# Designing a nanobody against a putative mannose-6-phosphate isomerase

The target is a putative mannose-6-phosphate isomerase, or possibly one domain of it.

Target sequence: MAKVIRPWGWYENLSSGAGYLIKKLYVIAGERLSLQLHKHRSEHWIIIRGTGTIELDGESKPIKAHDHIIIPVGTSHRVTATEQDLVILELQEGEMLAEEDIIRLEDDYGRK

Starting nanobody, numbered sequentially along the chain: QVQLVETGGGLVQPGGSLKLSCAASGSTFIFAAMGWYRQAPGKQRELVATMFRRGYILSEDSVKGRFTISRDNAKNTVYLQMNSLKPEDTAVYYCNAFASDSDDPQYWGQGTQVTVSS

The two are predicted to dock like this:
């Protein structure tokens, strides 16, 4: 699968069908995604490898391999890789699984 | 505004070497990522190699060990040293950069032709 470069690392689209999209995210240690939310989809994240923190609706907690994180529709979220590169399996579910459904609230890279 | 200009392409025999350069102008910041894509006739553009600002390098398997990416952040320039060139490396090579401080974070160069032929 083709890797899609982002400022924090890269992702691959692994599988898709009606109402779902599965990605692998690779977050380089020391980087973080934008703080964002989605109006038309929910997400499930399984942490495959690495260490970091997750911010959900303003509350931060550490994450580690094999954690499962549920991100309901409309929940602000951001992951930060800390000492190790963070590899995440992301399942998106909803009727609109497009990049247009990304609302960025804060971005280290100028993508609002 | 940001502009990316590639140089260093040309015609080379199999087994030969070329070094591509891509200079960015119109920017005073360090790009989050700079790298190279290529497109052969009739094929989709594909990633060759990218170097992130913290030094992480992502290269496609077909070029590992033969191509080396490097950056000079003081000159806003990314390089691609291509060794052991093969006919299948023939393509237009495009410079790509991700900005760290703009609303539209991706920029492309116009491309430079690399032809590997006897």
């Amino acid at each position: 699968m083709a890797k899609v470069i982002r400022p924090w690392g890269w992702y691959e689209n692994l599988s898709s069908g009606a109402g779902y999209l599965i990605k692998k995210l690779y977050v380089i240690a020391g980087e973080r995604l934008s703080l964002q939310l989605h109006k038309h989809r929910s997400e499930h994240w399984i942490i495959i490898r690495g260490t970091g923190t997750i911010e959900l609706d303003g509350e931060s907690k550490p994450i580690k391999a094999h954690d499962h994180i549920i991100i309901p529709v409309g929940t602000s979220h951001r992951v930060t890789a800390t000492e190790q590169d963070l590899v995440i399996l992301e399942l998106q579910e909803g009727e609109m699984l497009a990049e247009e459904d990304i609302i960025r609230l804060e971005d280290d890279y100028g993508r609002k | 505004q940001v502009q990316l200009v590639e140089t260093g392409g040309g015609l080379v025999q199999p087994g030969g070497s070329l070094k591509l350069s891509c200079a960015a102008s119109g920017s005073t910041f360090i790009f989050a990522a700079m790298g190279w894509y290529r497109q052969a006739p009739g094929k989709q553009r594909e990633l060759v190699a990218t170097m992130f600002r913290r030094g992480y390098i992502l290269s496609e398997d077909s070029v590992k060990g033969r191509f080396t990416i490097s950056r000079d952040n003081a000159k806003n320039t990314v390089y691609l040293q291509m060794n052991s060139l093969k006919p299948e490396d023939t393509a237009v090579y495009y410079c790509n950069a991700f900005a760290s401080d703009s609303d539209d974070p991706q920029y492309w160069g116009q491309g430079t032709q690399v032809t590997v032929s006897s």

None of these binders has been made or tested, so every structure and binding effect is a computed prediction.

## F52K + S100Y

The template, meaning the best design so far, is initially the starting nanobody. Its Phe52 in CDR2 rests on the target's Ile5, Gly9 and Ile28, while Ser100 in CDR3 touches target Tyr109 and shares a backbone hydrogen bond with Gly110. How does F52K + S100Y affect predicted affinity?

It falls sharply, and no reliable bound arrangement emerges. A charged lysine probably suits that nonpolar patch poorly, though the tyrosine may share the blame.

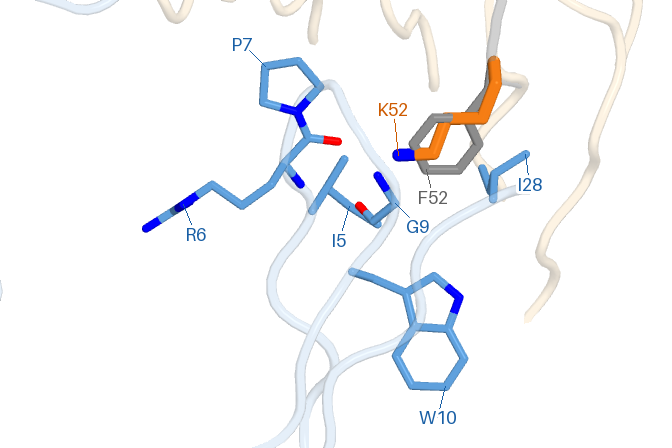
F52K, overlaid on the template's pose near target Ile5, Gly9 and Ile28, with the old side chain gray, the new one orange and target residues blue. These views use one predicted model apiece and draw its polar contacts as dashes; only those that persist from model to model count as bonds in the text.

## S102N

The binder's Ser102, in CDR3, has no lasting contact with the target. Suppose S102N were introduced: what would happen to binding?

Little change is predicted. Asn102 forms a backbone hydrogen bond with target Tyr109, but the binder's Asp103 approaches the similarly charged target Asp107, perhaps offsetting any benefit.

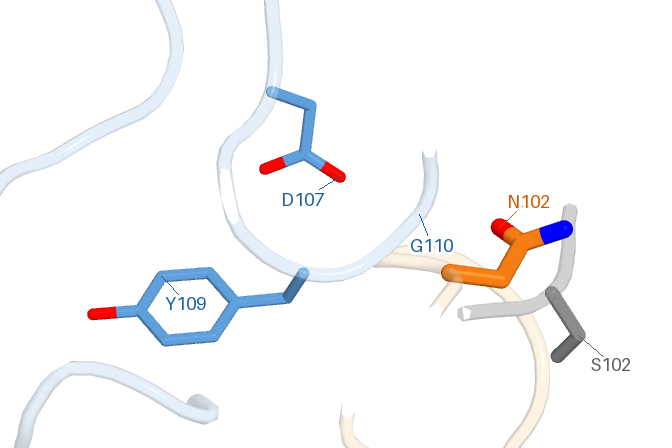
S102N near target Asp107, Tyr109 and Gly110.

## F52W

The template's Phe52 covers target Ile5, Gly9 and Ile28. What does F52W do to affinity?

It raises predicted affinity, and this design becomes the template. Trp52 keeps those contacts, reaches target Trp10 and hydrogen-bonds to the backbone at Arg6 and Pro7. A broader ring with an NH donor seems to suit this site, even though the binder's Arg53 loses its salt bridge to target Glu31.

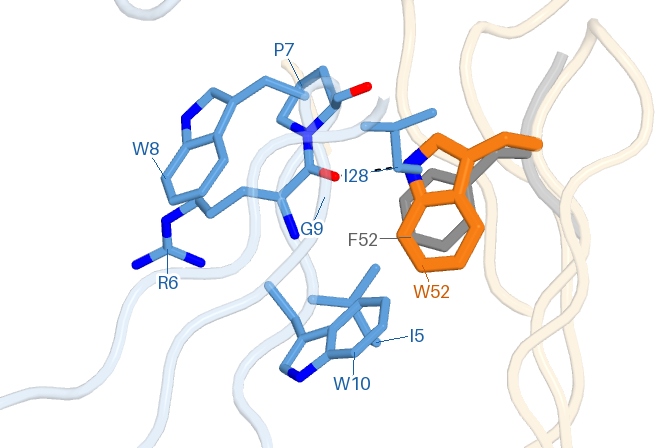
F52W among target Ile5, Arg6, Pro7, Gly9, Trp10 and Ile28.

## S100D

The binder's Ser100 now only grazes target Tyr109. How does binding shift, if at all, with S100D?

It shows no real shift in the prediction, so serine stays. Asp100 lies against target Tyr109 and Arg111, but these contacts near the end of the target chain apparently add little.

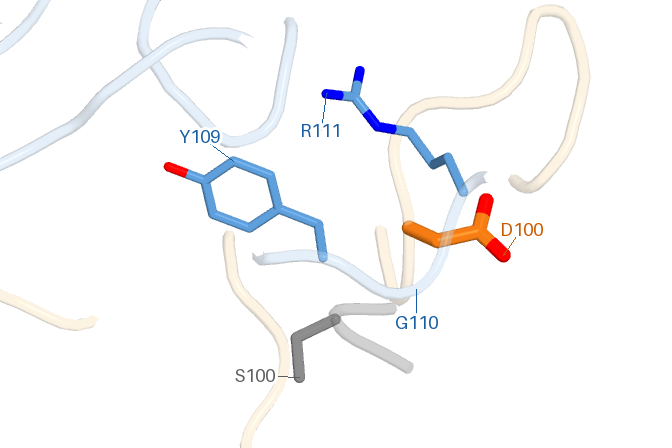
S100D near target Tyr109 and Arg111, with the old binder overlaid on the new pose.

## W52E

The binder's Trp52 sits on target Ile5, Gly9, Trp10 and Ile28 and bonds to the nearby backbone. True or false: with W52E, the design is predicted to bind less well than the template.

True, and by a wide margin: it finds no dependable placement on the target. Glutamate lacks both the ring and its NH, and burying a charge on this patch is probably costly.

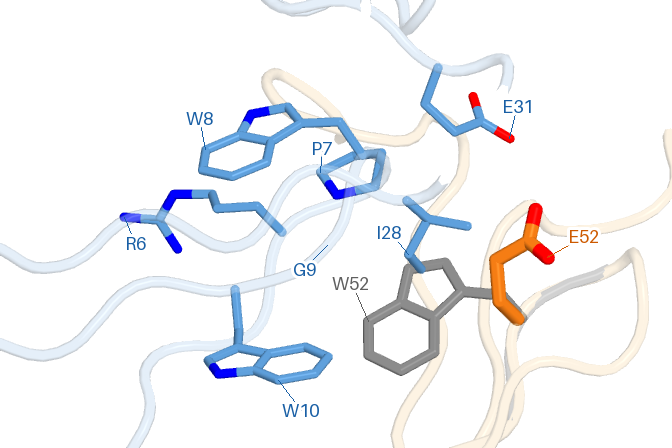
W52E overlaid on the template's pose, near target Arg6, Pro7, Trp10 and Ile28.

## D101Y

The binder's Asp101, in CDR3, brushes target Tyr109. What effect does D101Y have on affinity?

No discernible effect is predicted, and the template stands. Tyr101 makes a backbone hydrogen bond with target Tyr109, which needs no particular side chain, so the ring may contribute little.

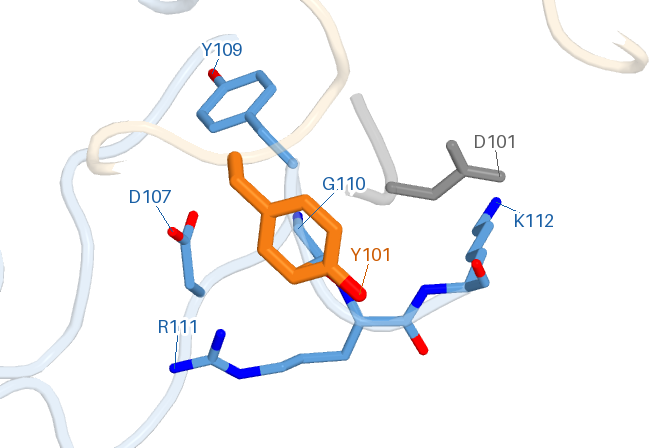
D101Y near target Asp107 and Tyr109, with the old binder overlaid on the new pose.

## L58F + S100R

The binder's Leu58, in CDR2, nestles against target Lys3 and Trp10, while Ser100 skims Tyr109. Suppose L58F + S100R were introduced: how would binding respond?

It is predicted to weaken. Phe58 keeps target Lys3 but loses Trp10, and Arg100 hardly reaches Tyr109 and Gly110. The lost Trp10 contact is a plausible cause, although neither replacement is tested alone. The binder's Arg53 regains its bridge to target Glu31 without rescuing the design.

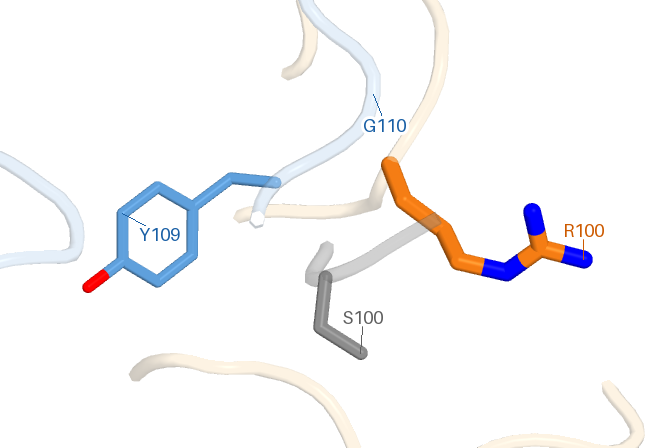
S100R near target Tyr109 and Gly110.

## Y56R + S102E

The binder's Tyr56, in CDR2, lies on target Trp10, Tyr26 and Ile28, and Ser102 makes glancing contact with Tyr109. What does Y56R + S102E do to affinity?

Predicted affinity rises, and both replacements enter the template. Arg56 gives up the aromatic contacts, keeps target Ile28 and forms a salt bridge with Asp85. Glu102 settles against target Arg6, Trp8 and Arg104, pairing with the charge of Arg104. Each now meets an opposite charge, so either or both could explain the gain.

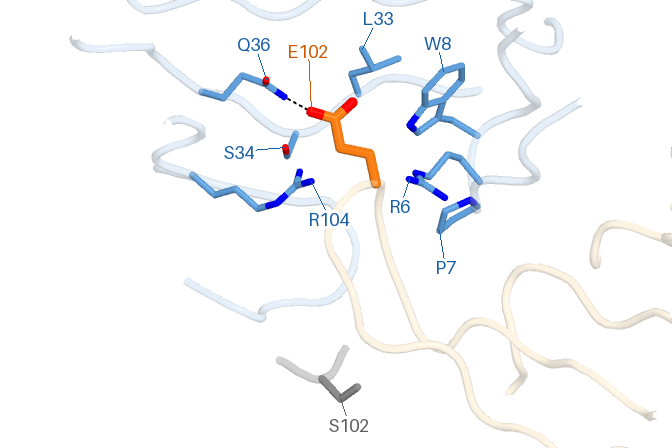
S102E near target Arg6, Trp8 and Arg104, with the old binder overlaid on the new pose.

## R53K + D101E

The binder's Arg53, in CDR2, touches target Tyr109, and Asp101 now sits against Asp107, a like charge. Which way, if any, does binding move with R53K + D101E?

In the prediction it stays put, as does the template. Lys53 has no persistent contact, Glu101 still faces target Asp107, and the binder's Glu102 adds a hydrogen bond to target Ser34. Both replacements conserve charge, which may be why little changes.

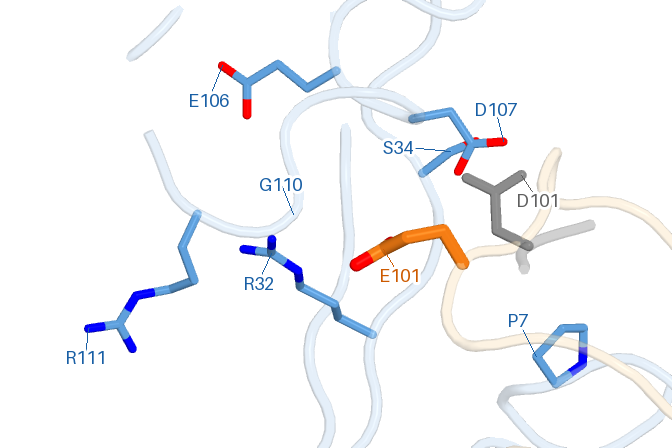
D101E near target Ser34, Glu106 and Asp107.

## W52F + D101N

The binder's Trp52 spans target Ile5, Pro7, Gly9, Trp10 and Ile28 and bonds to the backbone, while Asp101 adjoins Asp107. True or false: with W52F + D101N, predicted binding falls below the template's.

True, it falls. Phe52 loses target Pro7 and the backbone hydrogen bonding, and Asn101 leaves Asp107 and merely brushes Pro7. The binder's Arg53 pairs with target Glu31 again and its Glu102 touches Pro7, but that is not enough. Given the earlier F52W result, losing tryptophan is the likelier cause.

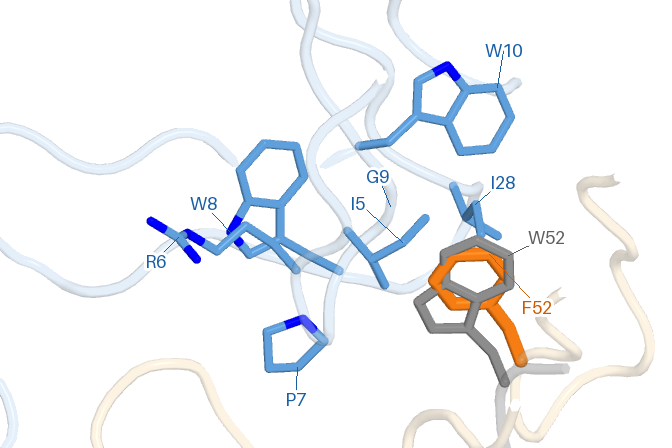
W52F among target Ile5, Arg6, Pro7, Trp10 and Ile28.

## D101S

The template's Asp101 still lies beside the negative charge of target Asp107. How does D101S affect affinity?

Predicted affinity is essentially unchanged, and aspartate remains. Ser101 hydrogen-bonds to target Asp107 and meets Tyr109 through packing and a backbone bond, while the binder's Trp52 loses its packing on target Pro7. The repulsion may have been mild, or the changes may cancel.

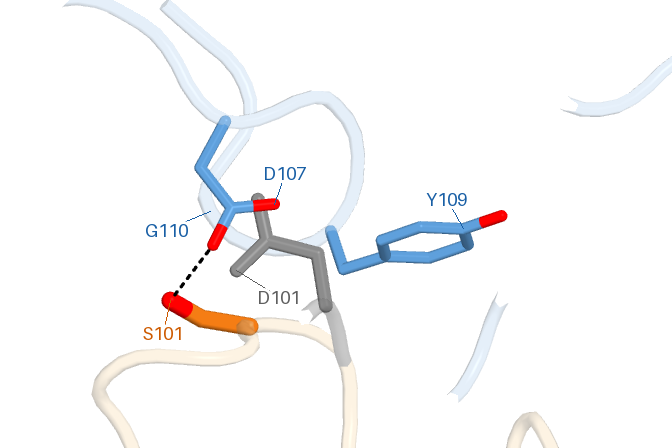
D101S near target Asp107 and Tyr109, with the old binder overlaid on the new pose.

## R53S

The binder's Arg53 leans on target Tyr109. Suppose R53S were introduced: what would become of binding?

Hardly anything changes in the prediction, so the template is kept. Ser53 has no stable partner, and the binder's Glu102 gains a hydrogen bond to target Ser34. As with lysine, the result suggests that position 53 carries little of the interface.

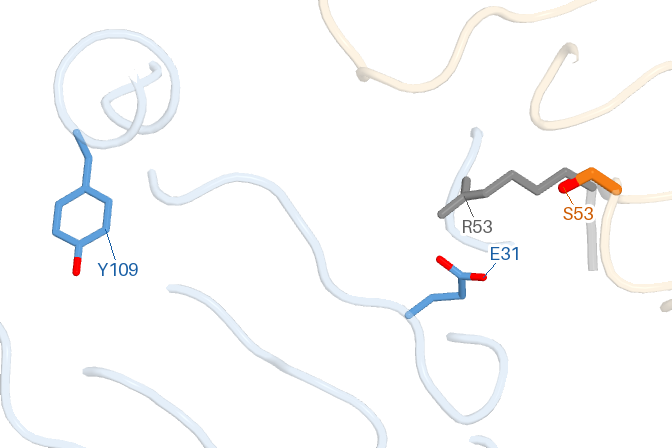
R53S near target Glu31 and Tyr109.

## F98I

The binder's Phe98, in CDR3, presses on target Ile5 and Pro7. What does F98I do to affinity?

It raises predicted affinity, giving a new template. Ile98 touches the same residues, while the binder's Glu102 gains a salt bridge with target Arg6, contact with Pro7 and a hydrogen bond to the Ser34 backbone. The smaller nonpolar side chain may let CDR3 seat more closely.

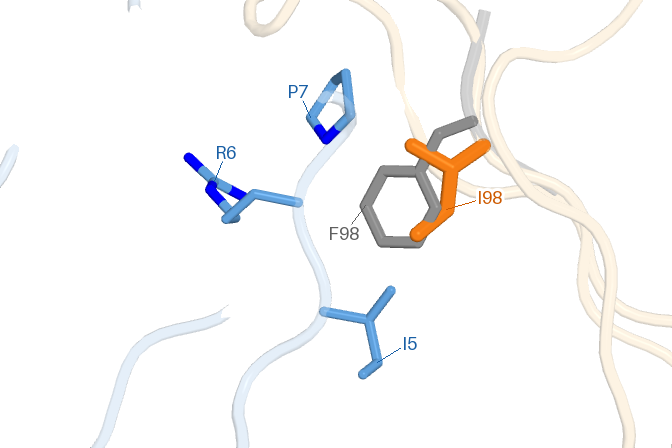
F98I beside target Ile5, Arg6 and Pro7.

## R56V + E102F

The binder's Arg56 touches target Ile28 and pairs with Asp85. Its Glu102 bridges target Arg6 and Arg104, rests on Pro7 and Trp8, and hydrogen-bonds to Trp8 and Ser34. How does binding shift, if at all, with R56V + E102F?

Predicted binding shifts steeply downward, and the binder changes position. Val56 keeps only target Ile28, and Phe102 lies on Leu33, Ser34 and Asp107. The binder's Asp104 picks up target Arg6, but this apparently cannot make up for the salt bridges lost at both positions.

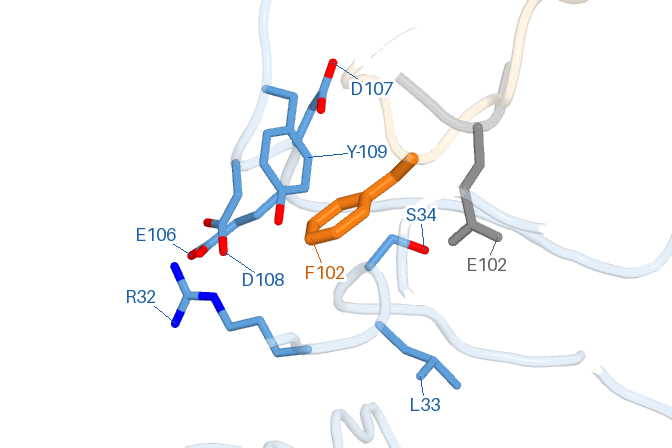
E102F near target Leu33, Ser34 and Asp107.

## R56K

The template's Arg56 lies across target Ile28 to reach Asp85. True or false: with R56K, the design is predicted to bind less well.

False; predicted binding is about equal, and arginine is retained. Lys56 preserves both contacts, touches target Trp10 and Tyr26, and hydrogen-bonds to Tyr26. Either long, positive side chain seems to serve.

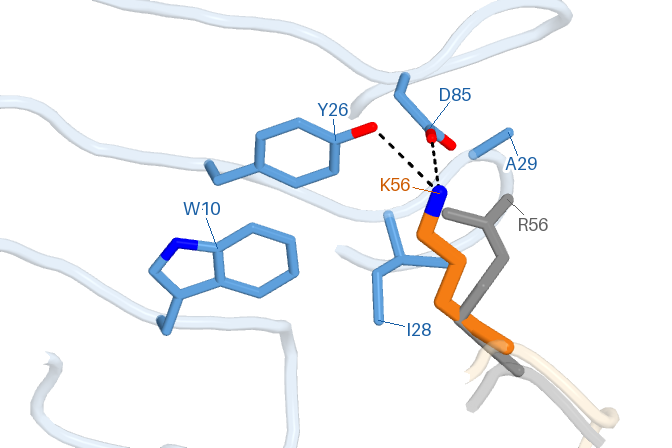
R56K among target Trp10, Tyr26, Ile28 and Asp85.

## L58K + S100L

The binder's Leu58 contacts target Lys3 and Trp10, and Ser100 now just grazes Pro7. What effect does L58K + S100L have on affinity?

Predicted affinity drops greatly. Lys58 keeps both neighbors but puts a positive charge beside target Lys3. Leu100 meets target Tyr109, and the binder's Asp101 engages Tyr109 and Gly110.

Meanwhile, binder residues Trp52, Ile98 and Glu102 lose their respective links to the target's Pro7 backbone, Ile5 and Ser34 backbone, and Glu102 nears the negative target Asp107. Repulsion at 58, a displaced CDR3 or both could be responsible.

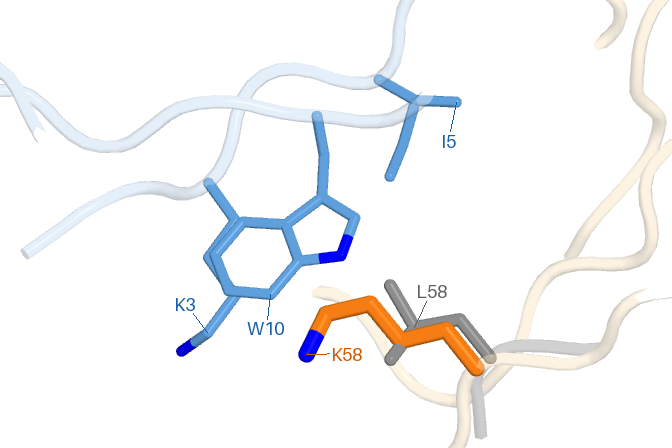
L58K near target Lys3, Ile5 and Trp10.

## T50V

The binder's Thr50, in CDR2, rests against target Ile5. Suppose T50V were introduced: how would binding fare?

It is expected to stay much the same, so threonine stays. Val50 has a similar shape and keeps the contact, suggesting that the hydroxyl matters little. The binder's Ser100 and Asp101 gain contacts with target Tyr109 and Gly110, without evident benefit.

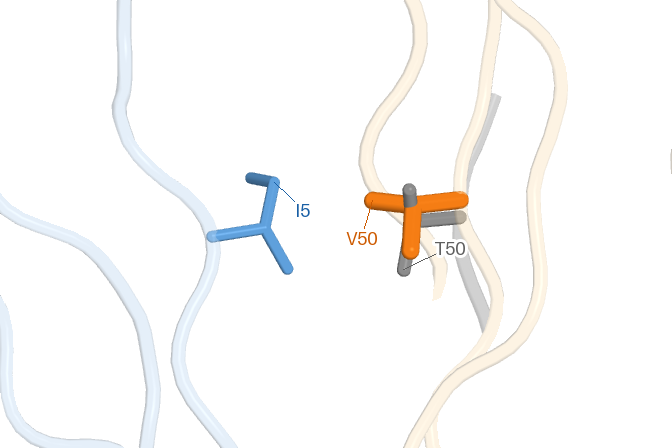
T50V beside target Ile5.

## R53Y + R54E

In the binder's CDR2, Arg53 now has no regular contact, while Arg54 forms a salt bridge with target Glu31. What does R53Y + R54E do to affinity?

It lowers predicted affinity. Tyr53 also finds no partner, and Glu54 faces target Glu31 with a like charge. The binder's Glu102 acquires a backbone hydrogen bond with target Asp107, bringing their negative charges close. Since position 53 tolerates other replacements, the charge reversal at 54 is the likelier cause.

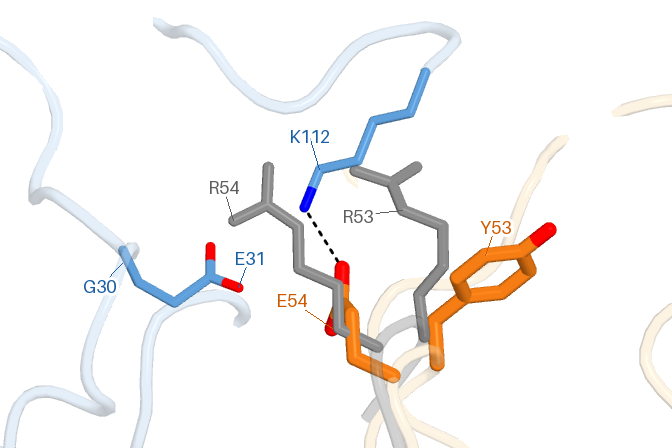
R53Y + R54E near target Gly30, Glu31 and Lys112.

## W52L

The template's Trp52 covers target Ile5, Gly9, Trp10 and Ile28 and bonds to the backbone at Arg6 and Pro7. Where does binding go with W52L?

It goes far down in the prediction, with no credible docked position. Leucine is nonpolar but has neither a broad, flat face nor a side-chain donor, so hydrophobicity alone appears insufficient.

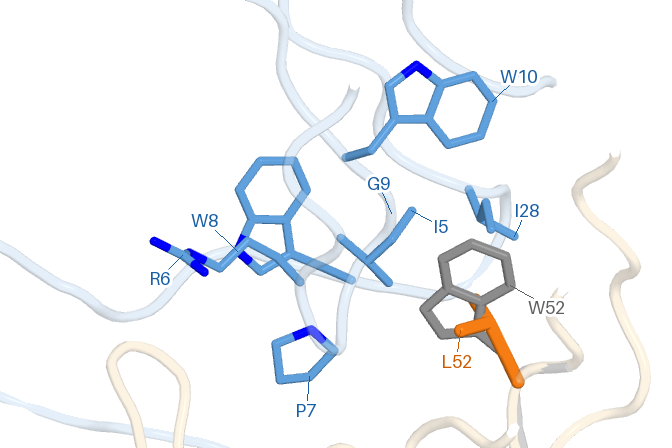
W52L overlaid on the template's pose, near target Ile5, Pro7, Trp10 and Ile28.

## What this target wants from a binder

The best design carries F52W + Y56R + F98I + S102E. It is predicted to bind far better than the starting nanobody, with a confidently modelled interface.

Final sequence: QVQLVETGGGLVQPGGSLKLSCAASGSTFIFAAMGWYRQAPGKQRELVATMWRRGRILSEDSVKGRFTISRDNAKNTVYLQMNSLKPEDTAVYYCNAIASDEDDPQYWGQGTQVTVSS

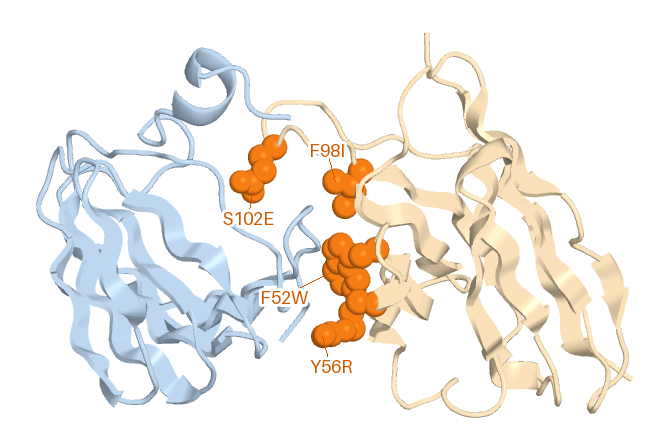
The final complex, with the target pale blue, the binder pale orange and side chains that differ from the start as orange spheres.

The predictions favor a nonpolar center built on target Ile5, Pro7, Gly9, Trp10 and Ile28. Binder position 52 does best with tryptophan, which combines broad packing with backbone hydrogen bonding, and phenylalanine comes second. Isoleucine is preferred to phenylalanine at 98, and threonine or valine fits at 50. The binder's Ala32 and framework Leu47 also touch this patch, and its Leu58 covers target Lys3 and Trp10.

Around that center, the predictions favor complementary charges: arginine at binder position 54 for target Glu31, arginine or lysine at 56 for Asp85, and glutamate at 102 for Arg6 and Arg104. The binder's Asp103 also pairs with target Arg104. Single replacements at binder positions 53, 100 and 101 make little predicted difference, and extra contacts with the target's tail around Tyr109 bring no clear reward.

The predictions argue most directly against a charged or aliphatic side chain at binder position 52. On evidence from paired replacements, they also discourage an acid at 54, lysine or phenylalanine at 58, and exchanging the charges at 56 and 102 for nonpolar groups.